The starting design was a 123-residue nanobody modelled against a DUF4878 domain-containing protein from an unclassified Campylobacter. It sat with its CDR3 loop between the target's helices and strands. All structures and binding changes described here were computed by assessing predicted interfaces, and none was measured.

Target sequence: MKKVFLSAIAMVFLAGCGQSPEEVVKSYVDSVGCKGDIEKGASLVYLSESQMKDEATKRKVESKLDSMSGTTTRDAMRRGGCKTIEITDKNIGKDAGRMKVKITFGDGTTEELDARVRKNHQGDWKVVWR

Starting nanobody: DVQLVESGGGLVQPGGSLRLSCAASGFTFSLNLMGWFRQAPGKEREFIGAIGTSSGYTFYAVSEWGRFTISRDNSKNTLYLQMNSLRPEDTAVYYCAATTSSFYLIFTNFQYWGQGTLVTVSS

Structure prediction before any mutation:
């Protein structure tokens, strides 16, 4: 099965280019809103350089996301789960951007949300909590 | 129709305190969250924090720790923002906001907005 190693290398190279702002927003909605993956969700929240070094700040972000996610994941389950997450509009600049996000649930209902993103000091796109 | 009306803004000296209120009315349905935002002249709107209308759980923007406290009078649908140790950079229009869906929480944006109340912090 030599091709398995080549496939793994190809996936690493794709991930090594960093996530687009659209991918970050979809991943954040999926992890926090739909699945309750708080560690992944917390990693996608914008923090300043000094905040990223502060362990207490990181724990507070995770704690708040855990509480938020408990509410949203129960709501998603009542509606048949998250079926699709689509970016329906965007205006992305060099270091910041805005998007409209549409979630379609299993029961056919939808939510339309406004998301903001910002590039941090490491060049990574993150979701802004403002 | 849903209405949010802020009050309690005004002029205050640096180091002072203010308590903002937001009266919520016109609902034929349950709210999920209420919160505070602010917008300084020429700046983007900034999230301050929110409270769950049923749970009482509070959320604050990381930058506002320790000086601001959000509370709610459950019996009157009135939201409060207690602001202490005010600084000139806190000068802004302060907005009350509310939402009926928990999903707005994950981006801290909201469906319903008040007109705003001006807070000026000046020596």
């Amino acid at each position: 099965m030599k091709k398995v190693f080549l496939s793994a290398i190809a996936m690493v190279f794709l991930a090594g280019c960093g996530q687009s702002p659209e991918e970050v927003v979809k991943s954040y909605v999926d992890s926090v809103g739909c699945k309750g993956d708080i560690e992944k969700g917390a990693s996608l929240v914008y923090l300043s350089e000094s905040q990223m070094k502060d362990e207490a700040t990181k724990r507070k972000v995770e704690s708040k996301l855990d509480s938020m996610s408990g509410t949203t994941t129960r709501d998603a389950m009542r509606r048949g789960g998250c079926k699709t997450i689509e970016i329906t509009d965007k205006n992305i600049g060099k270091d910041a951007g805005r998007m409209k996000v549409k979630i379609t649930f299993g029961d056919g209902t939808t939510e339309e949300l406004d998301a903001r993103v910002r590039k941090n000091h490491q060049g990574d796109w993150k979701v802004v909590w403002r | 129709d849903v209405q949010l009306v802020e009050s309690g803004g005004g002029l205050v000296q640096p180091g002072g305190s203010l308590r903002l209120s937001c009266a919520a009315s016109g609902f034929t349905f349950s709210l999920n969250l209420m919160g505070w935002f602010r917008q300084a002249p020429g700046k983007e709107r900034e999230f301050i924090g929110a409270i769950g209308t049923s749970s009482g759980y509070t959320f604050y923007a990381v930058s506002e720790w320790g000086r601001f406290t959000i509370s709610r009078d459950n019996s009157k649908n009135t939201l409060y923002l207690q602001m202490n140790s005010l600084r000139p950079e806190d000068t802004a229009v302060y907005y009350c906001a509310a939402t009926t869906s928990s999903f707005y929480l994950i981006f801290t944006n909201f469906q319903y907005w008040g007109q705003g109340t001006l807070v000026t912090v000046s020596s």

Residues are numbered sequentially along each chain, without an antibody scheme. In CDR3, F103 lay among target G33, T72, A76, I103, F105 and L113, while I106 and F107 covered a hydrophobic patch around target Y28 and V29. In CDR2, Y57, T58 and F59 rested on the target helix bearing K64, S67 and M68. Framework E44 formed salt bridges with target R98 and R116. This design was the first running best.

## Mutant 1

With F103G and L105V, the modelled interface deteriorated. Glycine removed the ring that had reached target A76 and L113, and valine shortened the side chain lying against target M68. Lost packing was a plausible cause, but the mutant could not be placed reliably.

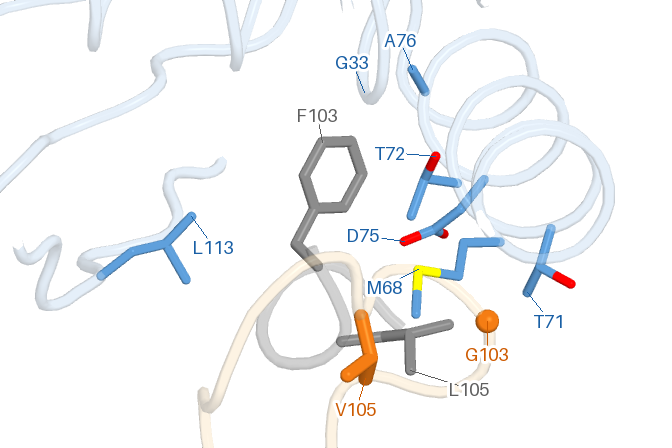
F103G and L105V are overlaid on the earlier pose near target M68, A76 and L113, with old side chains gray, new ones orange and target residues blue. Each close-up shows one of several predicted models, with close polar atoms joined by dashes; the text follows the consensus of the predictions, so the two can differ.

## Mutant 2

Y57L, S102D and Y104F gave a nanobody predicted to bind worse. Binder Y57 had touched target S67, Y104 had hydrogen-bonded to the target's E112 backbone, and S102 had grazed target D75. The new contacts were uncertain, though an aspartate beside D75 may have been repelled.

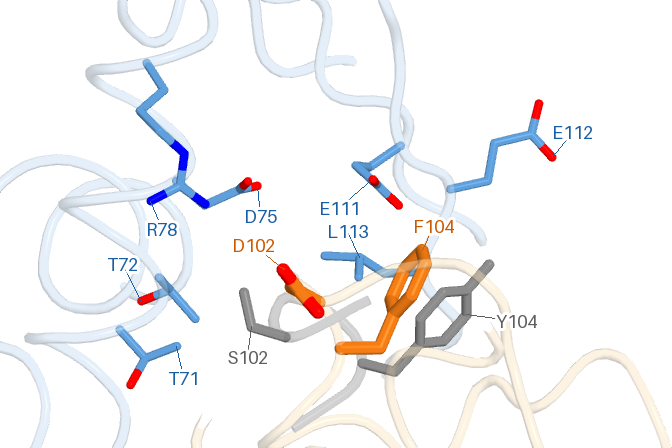
Y104F and S102D appear with target D75, E112 and L113.

## Mutant 3

Pairing S102D with F107Y made the modelled interface deteriorate sharply. Binder F107 had nestled among target Y28, V29, L113, A115 and V127, where an added hydroxyl could be costly to bury. No dependable pose emerged to distinguish this from the effect of the aspartate.

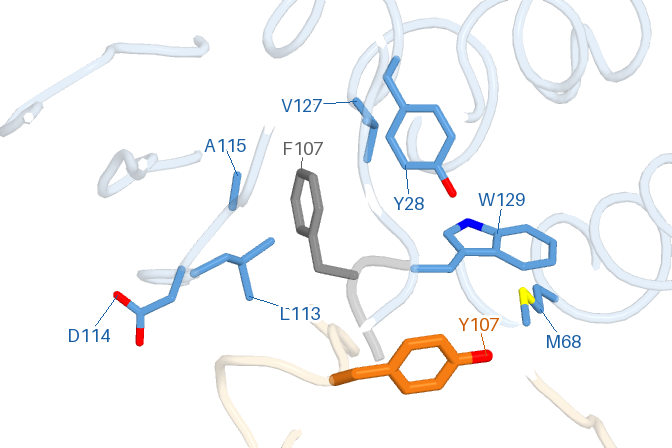
F107Y is laid onto the earlier pose among target Y28, L113, A115 and V127.

## Mutant 4

The combination of T58H, S101D and N109M was predicted to bind worse. Binder T58 had bonded through its backbone to target K64, N109 had brushed target D114, and S101 had hydrogen-bonded to target E111. Replacing that serine with an acid may have set like charges together, although the pose was unresolved.

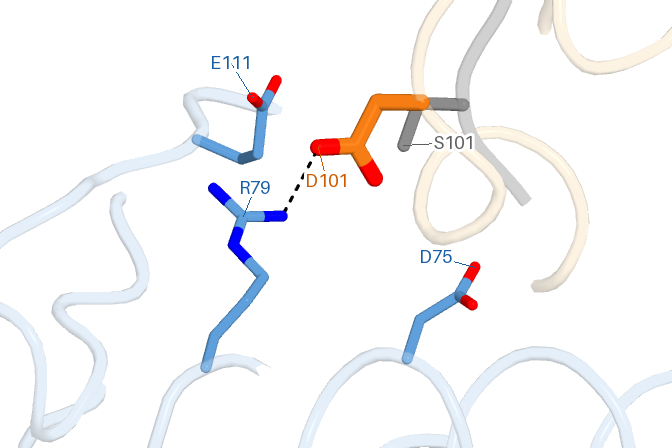
S101D is shown beside target D75, R79 and E111.

## Mutant 5

After Y104H, L105Q and T108P, the modelled interface deteriorated. Binder Y104 and T108 had hydrogen-bonded to the target backbone at E112 and W129, respectively. Proline cannot donate such a bond, and glutamine may have suited target M68 less than leucine did. Without a trustworthy pose, these remained inferences.

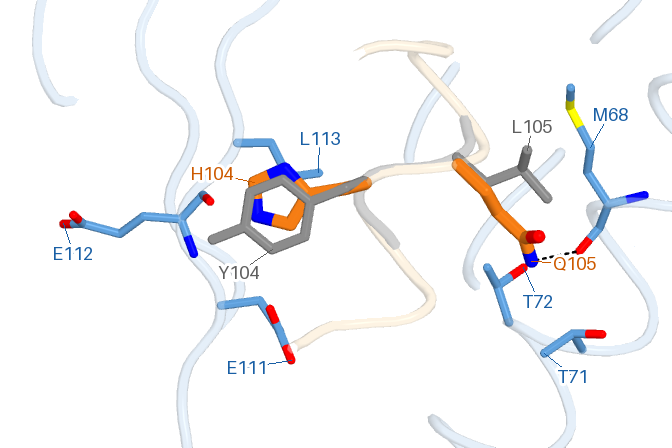
L105Q and Y104H are drawn with target M68, E112 and L113.

## Mutant 6

A nanobody carrying F103G and L105F was predicted to bind worse. Its placement was uncertain, but a larger side chain at the position facing target M68 apparently could not compensate for losing the binder's F103 ring.

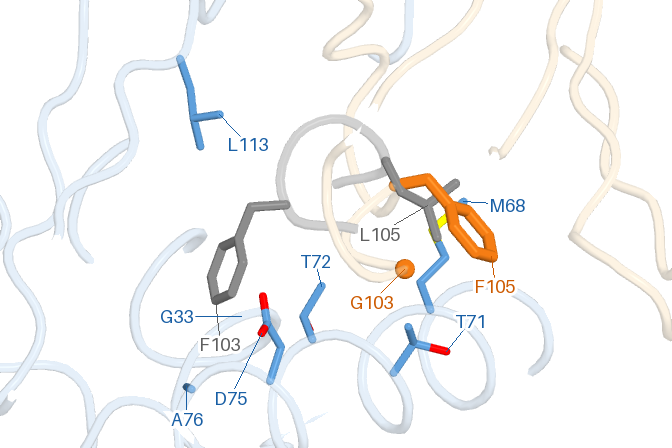
F103G and L105F are superimposed on the earlier pose near target M68, T72 and L113.

## Mutant 7

The edits Y57N and S101Y caused the modelled interface to deteriorate. One removed the ring against target S67, and the other put a bulky ring where serine had bonded to target E111. Either could have contributed, and no new contacts could be assigned with confidence.

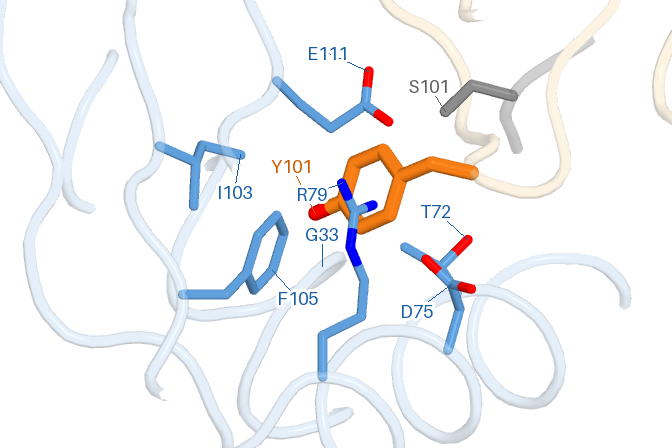
S101Y appears near target D75, R79 and E111.

## Mutant 8

With F103M, I106V and F107L, the nanobody was predicted to bind worse. All three positions stayed hydrophobic, yet no convincing pose resulted. The target surface around Y28, V29 and L113 therefore seemed sensitive to side-chain size and shape.

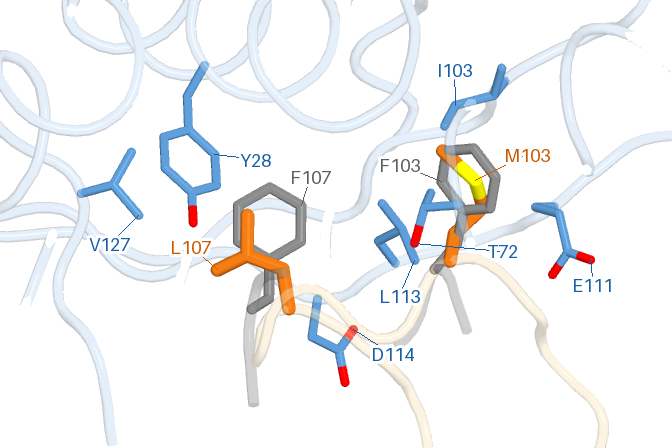
F103M and F107L are shown among target Y28, I103, L113 and V127.

## Mutant 9

S101G, F107V and N109Q together were predicted to bind much worse. Glycine lacked the hydroxyl that had bonded to target E111, and valine was probably too small to span target Y28 and V127 as phenylalanine had. The pose was unreliable, and no single edit could be blamed.

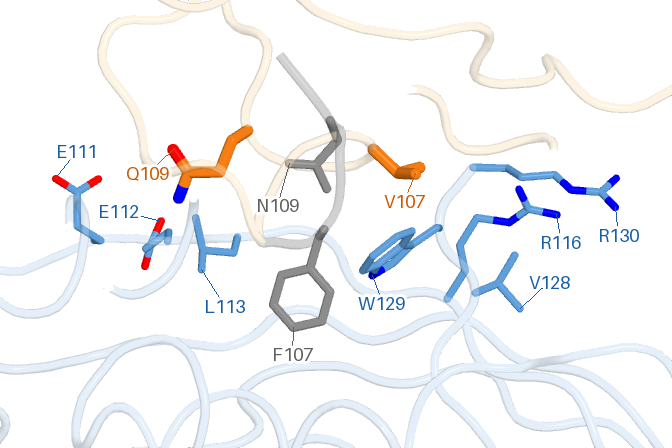
F107V and N109Q are overlaid on the earlier pose beside target L113, R116 and W129.

## Mutant 10

Under L105K and N109S, the modelled interface deteriorated. Lysine brought a charge to the nonpolar contact with target M68, while serine shortened a side chain that had only skimmed target D114. No firm pose showed which mattered. The starting design remained the running best.

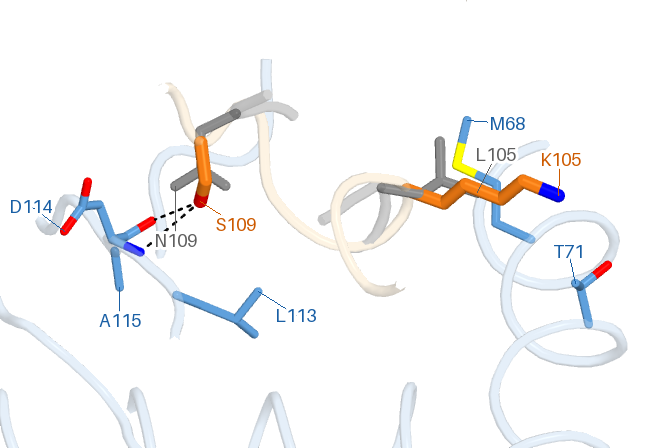
L105K and N109S are drawn near target M68, T71 and D114.

## Mutant 11

With Y57H and S102L, the modelled interface improved greatly. Binder residue 57 moved from target S67 to R78, and L102 packed against target T71 and D75, which serine had scarcely reached. Leucine plausibly filled space along the helix without the charge that aspartate had brought.

The pose also shifted. Binder E44 paired with target K64, and binder F47 and F59 met target T71 and D75, respectively, while binder L105 left target M68. Both edits entered the running best, their contributions unseparated.

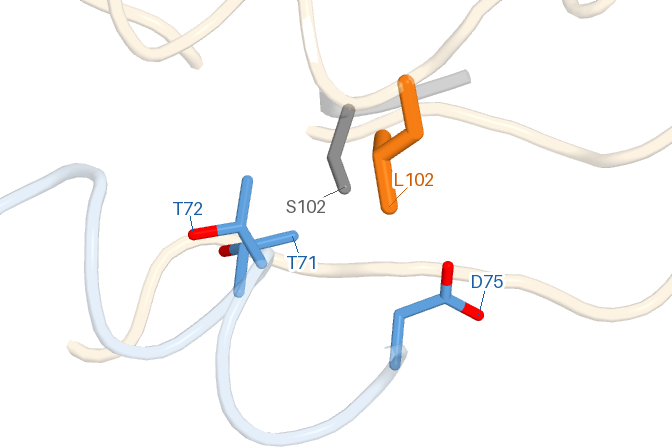
S102L is shown with target T71, T72 and D75.

## Mutant 12

Adding T100S and T108E gave a nanobody predicted to bind better. Binder residue 100 remained marginal, brushing target E112 instead of E111. Binder E108 kept threonine's packing against target M68 and W129 and added a salt bridge to target K64, the likelier source of the gain. Binder Y104 also acquired a hydrogen bond to target D114. Both edits were carried forward.

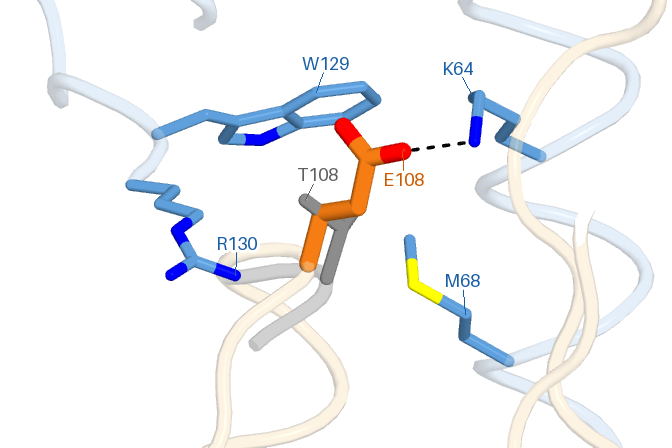
T108E appears among target K64, M68, W129 and R130.

## Mutant 13

When S55D and H57Y were introduced, the modelled interface deteriorated. Binder D55 made a salt bridge to target R74, where serine had lacked a steady partner. However, Y57 traded histidine's hydrogen bond to target R78 for packing on T71 and R74, and binder F47 and F59 lost target T71 and D75. These losses may have outweighed the new charge pair.

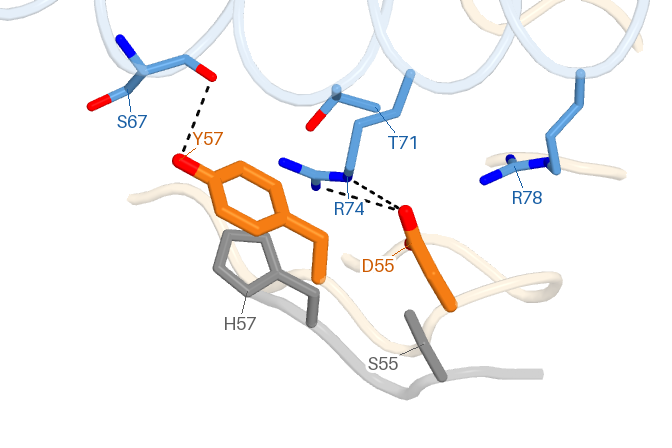
H57Y and S55D are shown near target T71, R74 and R78, with the old binder laid onto the new pose.

## Mutant 14

S55D combined with I106L was predicted to bind worse. This time binder D55 found no lasting contact. Binder L106 kept isoleucine's contacts around target Y28 and added a backbone hydrogen bond to target W129, but binder H57 stopped packing on target R78. The contacts at the edited positions did not explain the decline.

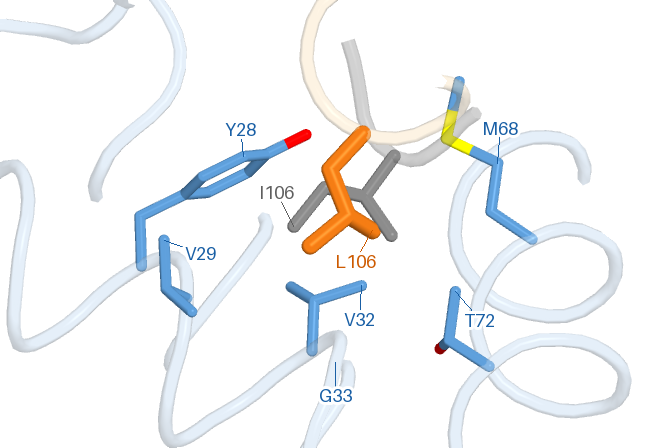
I106L is drawn with target Y28, V29, V32 and T72.

## Mutant 15

With H57Y and I106L, the modelled interface deteriorated. Binder L106 again gained the backbone bond to target W129, while Y57 lay against target R78 without histidine's hydrogen bond. Losing that bond with no replacement at this position may have mattered. Mutant 12 stayed the running best.

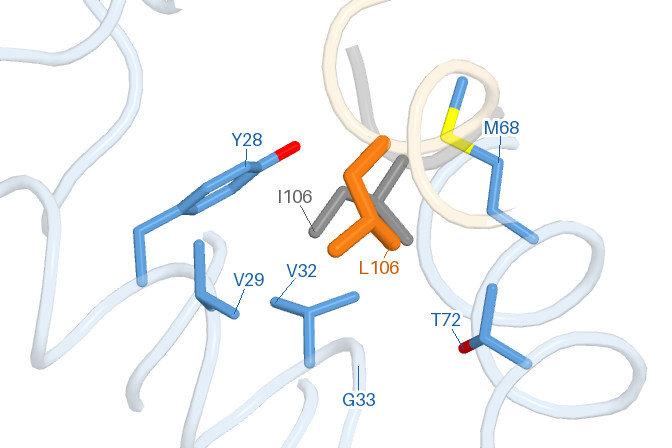
I106L appears beside target Y28, V32, G33 and M68.

## Mutant 16

L33A, H57Y and I106L produced a nanobody predicted to bind much better, and all three were kept. In a shifted pose, binder Y57 left target R78 to pack on G70 and R74, hydrogen-bonding to the latter. Binder L106 added contacts with target M68 and W129, and the backbone of binder T58 bonded to target S67.

Only L33A distinguished this design from mutant 15, so it made the difference in this background. Yet this CDR1 position had no steady target contact as either leucine or alanine. The smaller side chain may have let neighbouring loops settle differently.

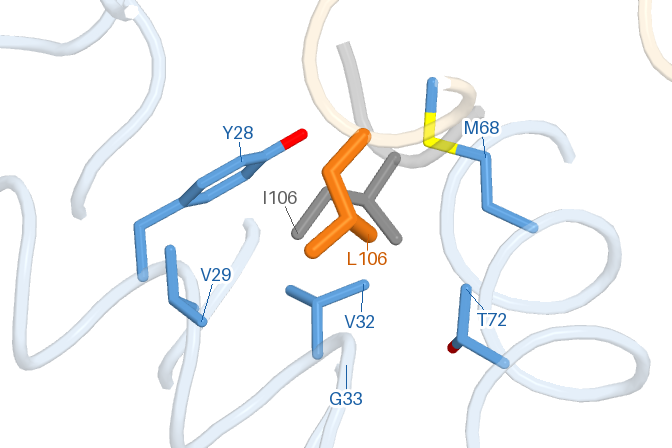
I106L is shown among target Y28, V29, M68 and T72.

## The resulting interface

Mutant 16 was the best overall, with a confidently modelled interface, and was predicted to bind much better than the start. It carried L33A, T100S, S102L, I106L and T108E, with position 57 back at tyrosine.

Final nanobody: DVQLVESGGGLVQPGGSLRLSCAASGFTFSLNAMGWFRQAPGKEREFIGAIGTSSGYTFYAVSEWGRFTISRDNSKNTLYLQMNSLRPEDTAVYYCAATSSLFYLLFENFQYWGQGTLVTVSS

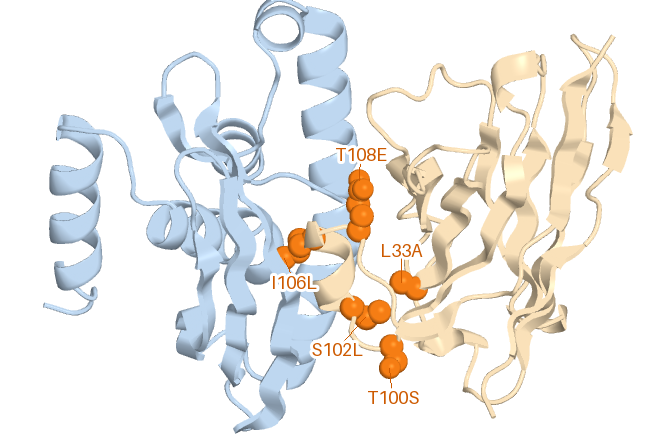
The final complex shows the target in pale blue and the binder in pale orange, with side chains that differ from the start as orange spheres.

The predictions favored a hydrophobic CDR3 core, with phenylalanines at 103 and 107 between the target's helices and strands, and leucine at 102 against target T71 and D75. Around it, they favored binder E108 opposite target K64, and F59 along the same helix. Binder position 57 did best as a ring hydrogen-bonded to a target arginine, and the pairing of Y57 with L106 was favored only alongside A33.

Mutants that shrank either core phenylalanine, added a hydroxyl at binder 107, put acids at 101 or 102 near target E111 and D75, or made binder 105 polar were all disfavored. Because those edits came in combinations, they are best treated as likely things to avoid.